# Designing a minibinder against an Actinomycetota TIR domain protein

The surface this binder covers is largely helical, with nonpolar side chains lying among charged and polar ones. It belongs to a TIR domain-containing protein from Actinomycetota, and the sequence shown may be just one domain.

Target: MSTSDQQRKRLFEAVTRAEVSYELAKQAASRQGRTAPVRHKCFISYHGADIVGVTDFVEKFNDVFIPRVVGVSDSDHFKDPVSSEDEEYIKQQIGSKYLSDSTVTILYVGKCTWARKFVDWELSSSLRNDPVNKRNGLLALTPADRSTNTLPDRFADNWAKDGSRYARYHYYPQSADDLRGWIEDAFKARDSRSNLINNKRALRKINSACP

Starting binder, 63 residues: SEEERQREEALKLYRRAKKIFSALGDFKSFEEFLNFYRLLIKILGPRAAEALRRLIEEALARQ

Computed backbone of the complex, before any changes:
Amino acid sequence: MSTSDQQRKRLFEAVTRAEVSYELAKQAASRQGRTAPVRHKCFISYHGADIVGVTDFVEKFNDVFIPRVVGVSDSDHFKDPVSSEDEEYIKQQIGSKYLSDSTVTILYVGKCTWARKFVDWELSSSLRNDPVNKRNGLLALTPADRSTNTLPDRFADNWAKDGSRYARYHYYPQSADDLRGWIEDAFKARDSRSNLINNKRALRKINSACP
Amino acid sequence: SEEERQREEALKLYRRAKKIFSALGDFKSFEEFLNFYRLLIKILGPRAAEALRRLIEEALARQ
């Protein structure tokens, strides 16, 4: 098994642990005559180079949210399109297979995340104006070292430091309570500030170079 | 059989886990734990059993 395959398997295992964590919490609450707090399904958009940091993030916060990720399931994963028809098919697959049951998108902002075509497409799908599949809330996080890397252009279209736009951008969480609050804010933004969404930018056609 | 294998693995887990289940999810019996164990596998697939084991081991290590 290659190093890349081992890293994807580790991420899939981390995702499964978060799902079991929620089932266990629901069981515990039920035995006490309570309902467990709702955990939101969060799609994580990330560059493959950052997979170790994303895995660590999912593991550390496995009691906060239910993670959704591309490239770690038994399903197909995307390649660069050969034609513009493949582009529309790939956009549909992102929406239908990977984001359709999530409500919040978490962007993990590594060094070269800004340069990735599929990250741009995932952000565009998250900000969709679709009456059937309601758009996702959107937040971004720095890596654990708190590096403030270049933001993807589509995210930057939706963020301002003064909090006046649709999305929020935080340093890596120092506590489960912080992350839980940020996810809840992003979830509520879908109703309270969706009029602030700017999704006008054309989709990236290629990856950019990132040294 | 697969059902017998699941029961045996769940029993091993239950014996390890009962020391930590007291306040937050204490199962009243092994049969109750076994039912939950099998439900996890049904809902989330066979990898859910390993995920549960890891969560229990991490909780035991924190004591």

All structures and binding outcomes here are computed, and none is measured. Each design mutates the binder and is compared with the parent, the best design up to that point.

## Design 1: asparagine in place of Phe36, tyrosine in place of Ala48

Predicted affinity is much lower. In the parent, Phe36 of helix 2 lies against target Glu23, Leu24 and Gln27, while Ala48 of helix 3 only grazes target Thr16 and Val20. The variant cannot be placed reliably. Losing the ring or crowding position 48 could each be responsible.

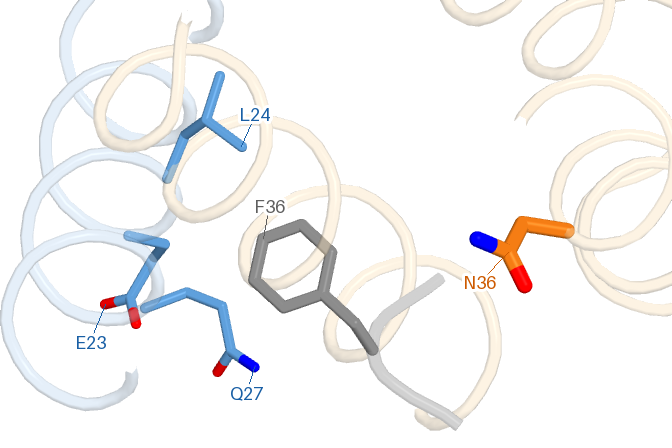
Asparagine in place of Phe36, overlaid on the parent's pose near target Glu23, Leu24 and Gln27, with the old side chain gray, the new one orange and target residues blue. In every panel, a dashed line is a polar contact in that particular model; the discussion ignores those that don't recur across predictions.

## Design 2: asparagine in place of Asp26

This mutation is expected to reduce affinity, and the binding position becomes uncertain. Asp26, in a binder loop, hydrogen-bonds to target Arg31 through the backbone. Asparagine could do the same, so that contact does not explain the result.

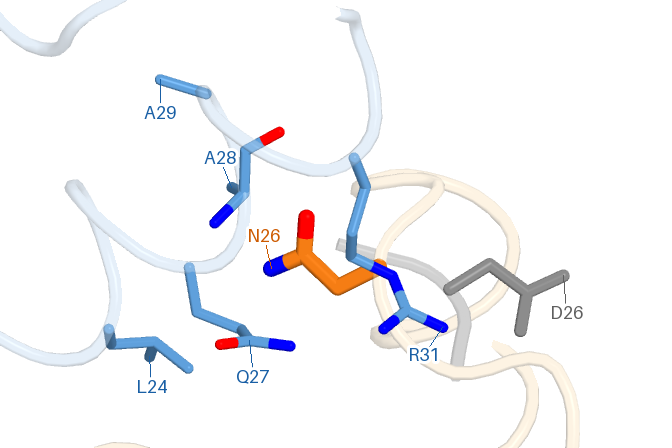
Asparagine in place of Asp26, overlaid on the parent's pose near target Gln27 and Arg31.

## Design 3: arginine in place of Lys28, tyrosine in place of Phe36

The pair scores far below the parent, with no dependable pose. The binder's loop residue Lys28 only brushes target Arg31, and arginine retains its charge. Tyrosine adds a hydroxyl to a ring that sits against target Leu24, possibly a poor fit, though neither mutation is isolated.

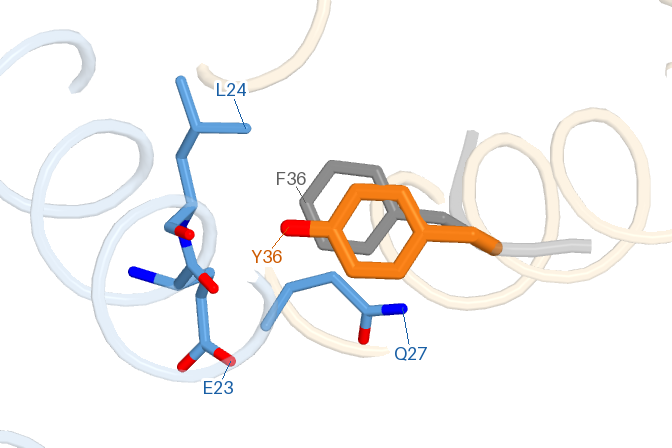
Tyrosine in place of Phe36, overlaid on the parent's pose near target Glu23, Leu24 and Gln27.

## Design 4: phenylalanine in place of Leu44

Predicted affinity is higher. Leu44 of helix 2 touches target Glu19 and Val20, whereas phenylalanine rests against Glu19 and Glu23, perhaps covering their carbon stems better. Binder Arg47 gains packing and a hydrogen bond with target Thr16, although binder Asp26 loses its hydrogen bond to target Arg31. This design becomes the parent.

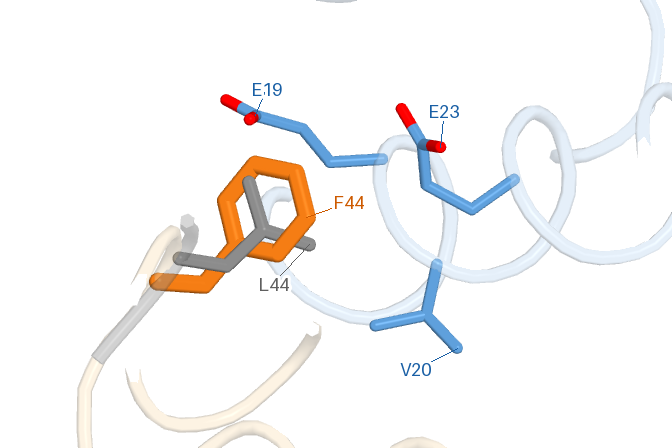
Phenylalanine in place of Leu44, with target Glu19, Val20 and Glu23.

## Design 5: asparagine in place of Asp26, tryptophan in place of Phe27

Together these loop mutations are computed to be strongly unfavorable. In the parent, Asp26 now has little contact with target Arg31, and Phe27 leans on target Gln27. The variant finds no clear placement, leaving the cause open.

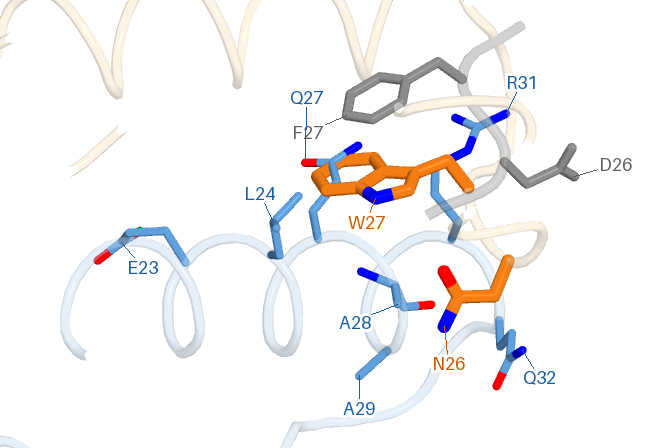
Asparagine in place of Asp26 and tryptophan in place of Phe27, overlaid on the parent's pose near target Gln27 and Arg31.

## Design 6: serine in place of Ala23, tryptophan in place of Phe27

This combination is expected to hurt badly, and its pose is uncertain. Ala23 of helix 1 makes no lasting contact with the target, so suspicion falls on the ring next to target Gln27.

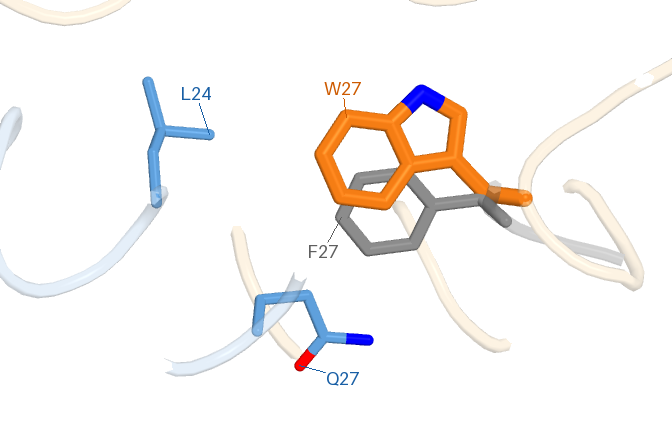
Tryptophan in place of Phe27, overlaid on the parent's pose near target Leu24 and Gln27.

## Design 7: tryptophan in place of Phe27

Alone, this mutation scores far below the parent, again without a reliable pose. It is therefore enough to account for the previous two results. The larger double ring may not fit where phenylalanine meets target Gln27.

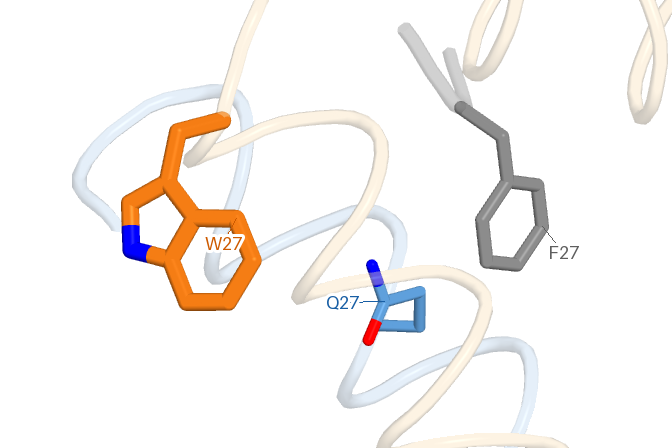
Tryptophan in place of Phe27, overlaid on the parent's pose near target Gln27.

## Design 8: serine in place of Ala23, glutamine in place of Arg54

The pair is expected to enhance affinity. Arg54 of helix 3 holds a positive charge close to target Arg17. Neutral glutamine keeps the packing and forms a hydrogen bond instead, a plausible but unisolated source of the gain. Binder Ser23 makes no lasting target contact. Elsewhere, binder Asp26, Phe27 and Leu40 gain packing against target Arg31, Leu24 and Val20, respectively. Both mutations carry forward.

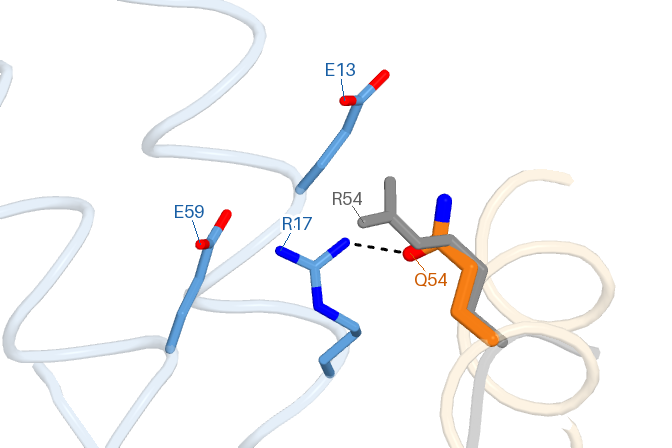
Glutamine in place of Arg54, with target Glu13, Arg17 and Glu59.

## Design 9: tryptophan in place of Phe27

On the new parent, predicted affinity is much lower. Binder Phe27 here contacts both Leu24 and Gln27 of the target. With tryptophan the binder has no trustworthy placement, consistent with limited room at this position.

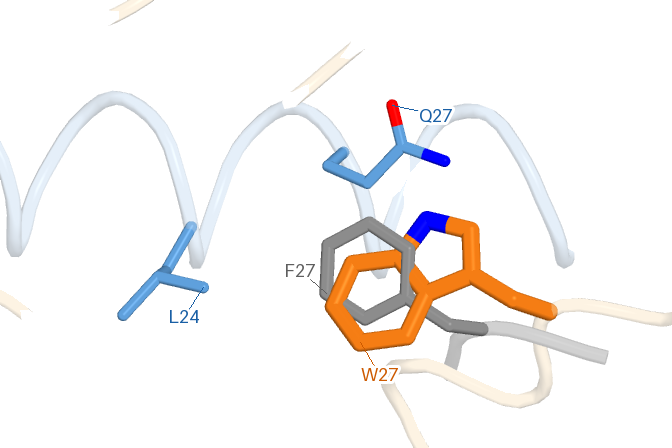
Tryptophan in place of Phe27, overlaid on the parent's pose near target Leu24 and Gln27.

## Design 10: asparagine in place of Asp26, lysine in place of Ile43

These mutations are computed to be favorable. Ile43 of helix 2 has no persistent target contact, but lysine forms a salt bridge with target Glu23, despite approaching the positive target Lys26. Binder Asn26 keeps the packing and backbone hydrogen bond that aspartate has with target Arg31 in this parent. Since asparagine alone scores below the starting design, lysine is the likelier contributor, though untested by itself. Both enter the parent.

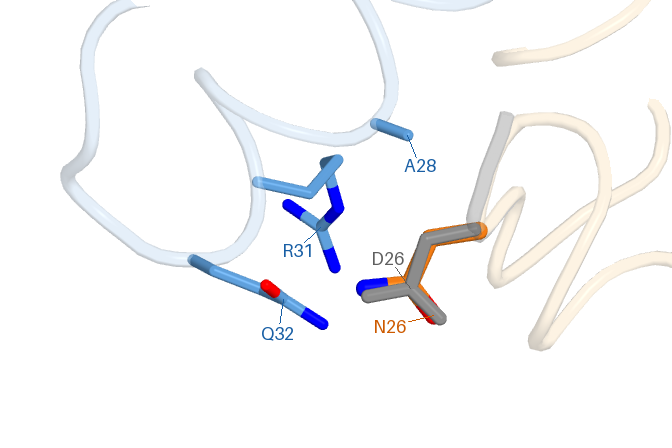
Asparagine in place of Asp26, with target Ala28, Arg31 and Gln32.

## Design 11: glutamine in place of Glu32

Predicted affinity is far lower, and the pose becomes unreliable. Glu32 of helix 2 lies against target Arg31 and forms a salt bridge with it. Glutamine has nearly the same shape but no charge, suggesting that the charge pairing anchors this end of the interface.

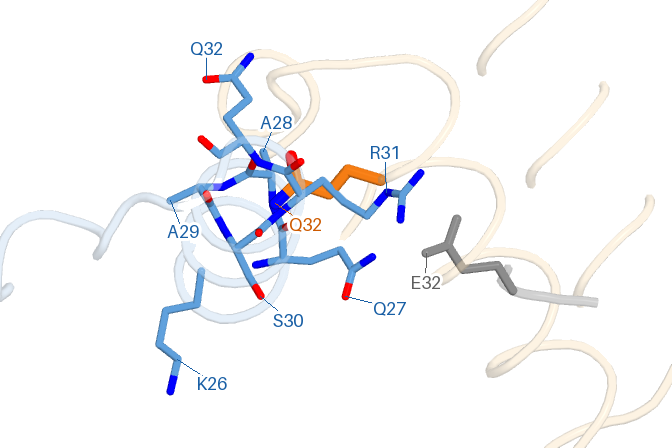
Glutamine in place of Glu32, overlaid on the parent's pose near target Gln27 and Arg31.

## Design 12: arginine in place of Leu40, glutamine in place of Lys43

This design scores far below the parent and cannot be positioned with confidence. Leu40 of helix 2 covers target Val20 and Glu23, so arginine brings charge to a partly nonpolar spot. Glutamine cannot keep the salt bridge from binder Lys43 to target Glu23. Either could matter.

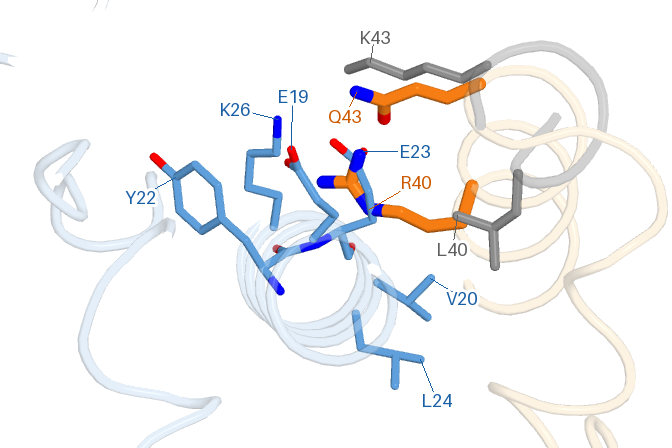
Arginine in place of Leu40 and glutamine in place of Lys43, overlaid on the parent's pose near target Val20, Glu23 and Lys26.

## Design 13: leucine in place of Phe36, lysine in place of Phe44

The two are expected to reduce affinity sharply. Binder Leu36 reaches only target Gln27, giving up Glu23 and Leu24. Binder Lys44 gains a salt bridge with target Glu19 but leaves Glu23. Binder Leu24 and Phe27 also lose contact with target Leu24. The new charge pair apparently cannot repay the lost packing.

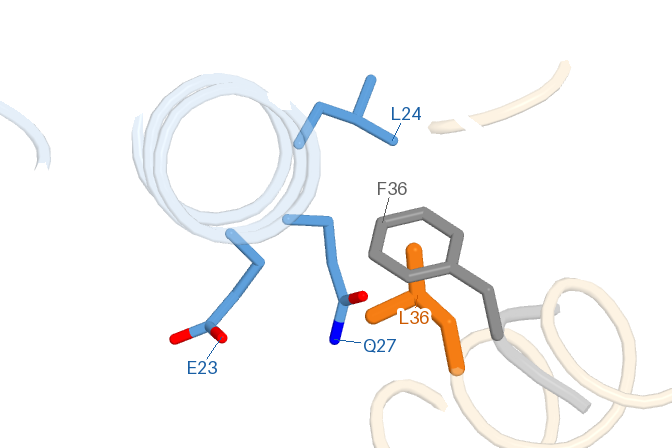
Leucine in place of Phe36, with target Glu23, Leu24 and Gln27.

## Design 14: tryptophan in place of Asn26, tyrosine in place of Ala48

Predicted affinity is much lower, despite new contacts. Binder Trp26 trades target Arg31 for packing against Leu24 and a backbone hydrogen bond to Gln27. Binder Tyr48 contacts target Thr16, Glu19 and Val20, hydrogen-bonding to Glu19. However, the binder's Lys43 salt bridge disappears, as do its Leu24 contact with target Leu24 and its Leu40 contact with target Val20. The added bulk may displace better interactions.

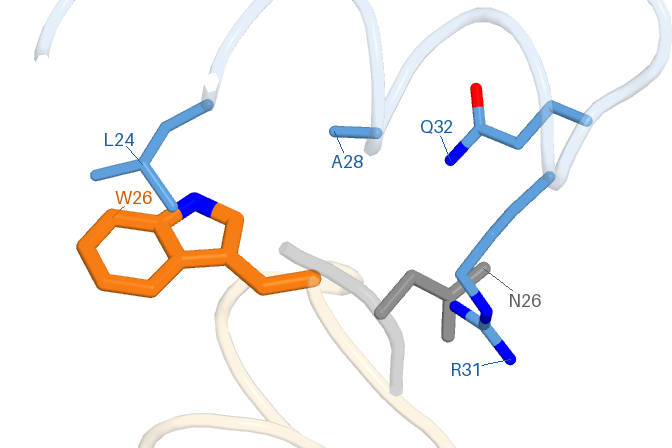
Tryptophan in place of Asn26, with target Leu24, Ala28, Arg31 and Gln32.

## Design 15: arginine in place of Leu40, arginine in place of Glu58

This pair is computed to be highly unfavorable, with no settled pose. Glu58 of helix 3 only skims target Asn62, whereas binder Leu40 sits against target Val20 and Glu23. Arginine at position 40, shared with design 12, is the likelier cause, but is not isolated.

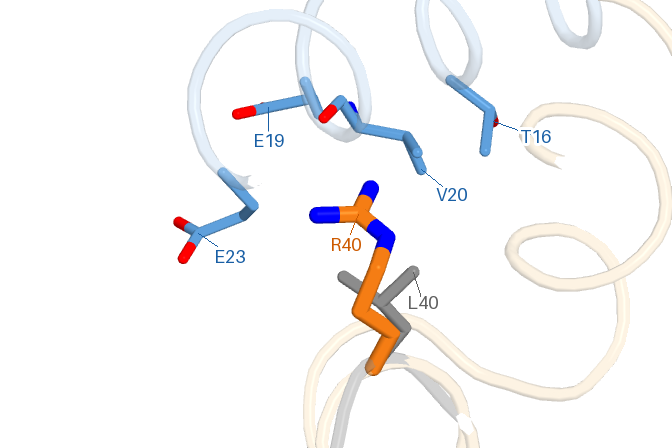
Arginine in place of Leu40, overlaid on the parent's pose near target Val20 and Glu23.

## Design 16: tryptophan in place of Phe27

The mutation is expected to hurt greatly. The binder shifts, and tryptophan holds no steady target contact where phenylalanine meets target Leu24 and Gln27. Binder Leu24 parts from target Leu24, and binder Asn26 and Lys28 lose their packing against target Arg31. Again, the larger ring seems not to fit.

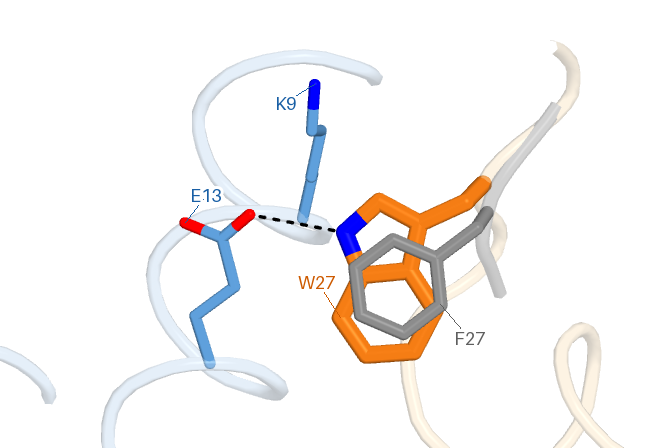
Tryptophan in place of Phe27, with the parent overlaid on the new pose near target Lys9 and Glu13.

## What this target wants from a binder

Design 10 is the best overall, scoring far above the start with a confidently predicted interface. It carries Ser23, Asn26, Lys43, Phe44 and Gln54.

Final binder: SEEERQREEALKLYRRAKKIFSSLGNFKSFEEFLNFYRLLIKKFGPRAAEALRQLIEEALARQ

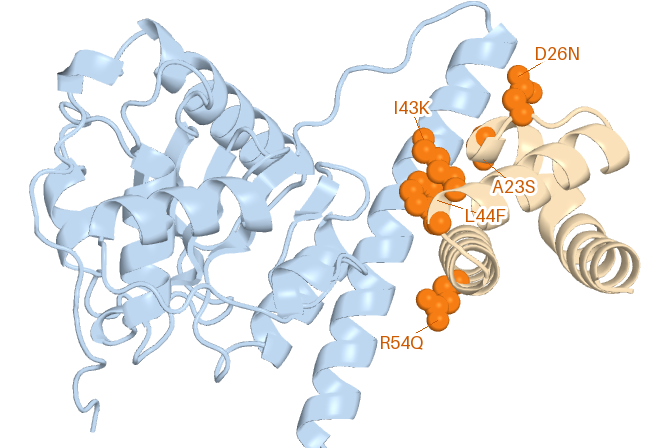
The final complex, with the target pale blue, the binder pale orange and side chains that differ from the start as orange spheres.

The predictions favor nonpolar cover over target Val20 and Leu24, supplied by binder Leu24, Phe27, Phe36, Leu40, Ala51, Leu52 and Leu55. They also favor phenylalanine at binder position 44, against target Glu19 and Glu23.

Around this patch, the preferred design matches the target's charges: binder Glu32 pairs with target Arg31, binder Lys43 pairs with target Glu23, and neutral binder Gln54 hydrogen-bonds to target Arg17.

The clearest things to avoid in the binder are tryptophan at position 27 and losing the charge at 32. Replacing Phe36, or introducing tryptophan at 26, arginine at 40, lysine at 44 or tyrosine at 48, also accompanies much lower predicted affinity, though each is tested only alongside another mutation.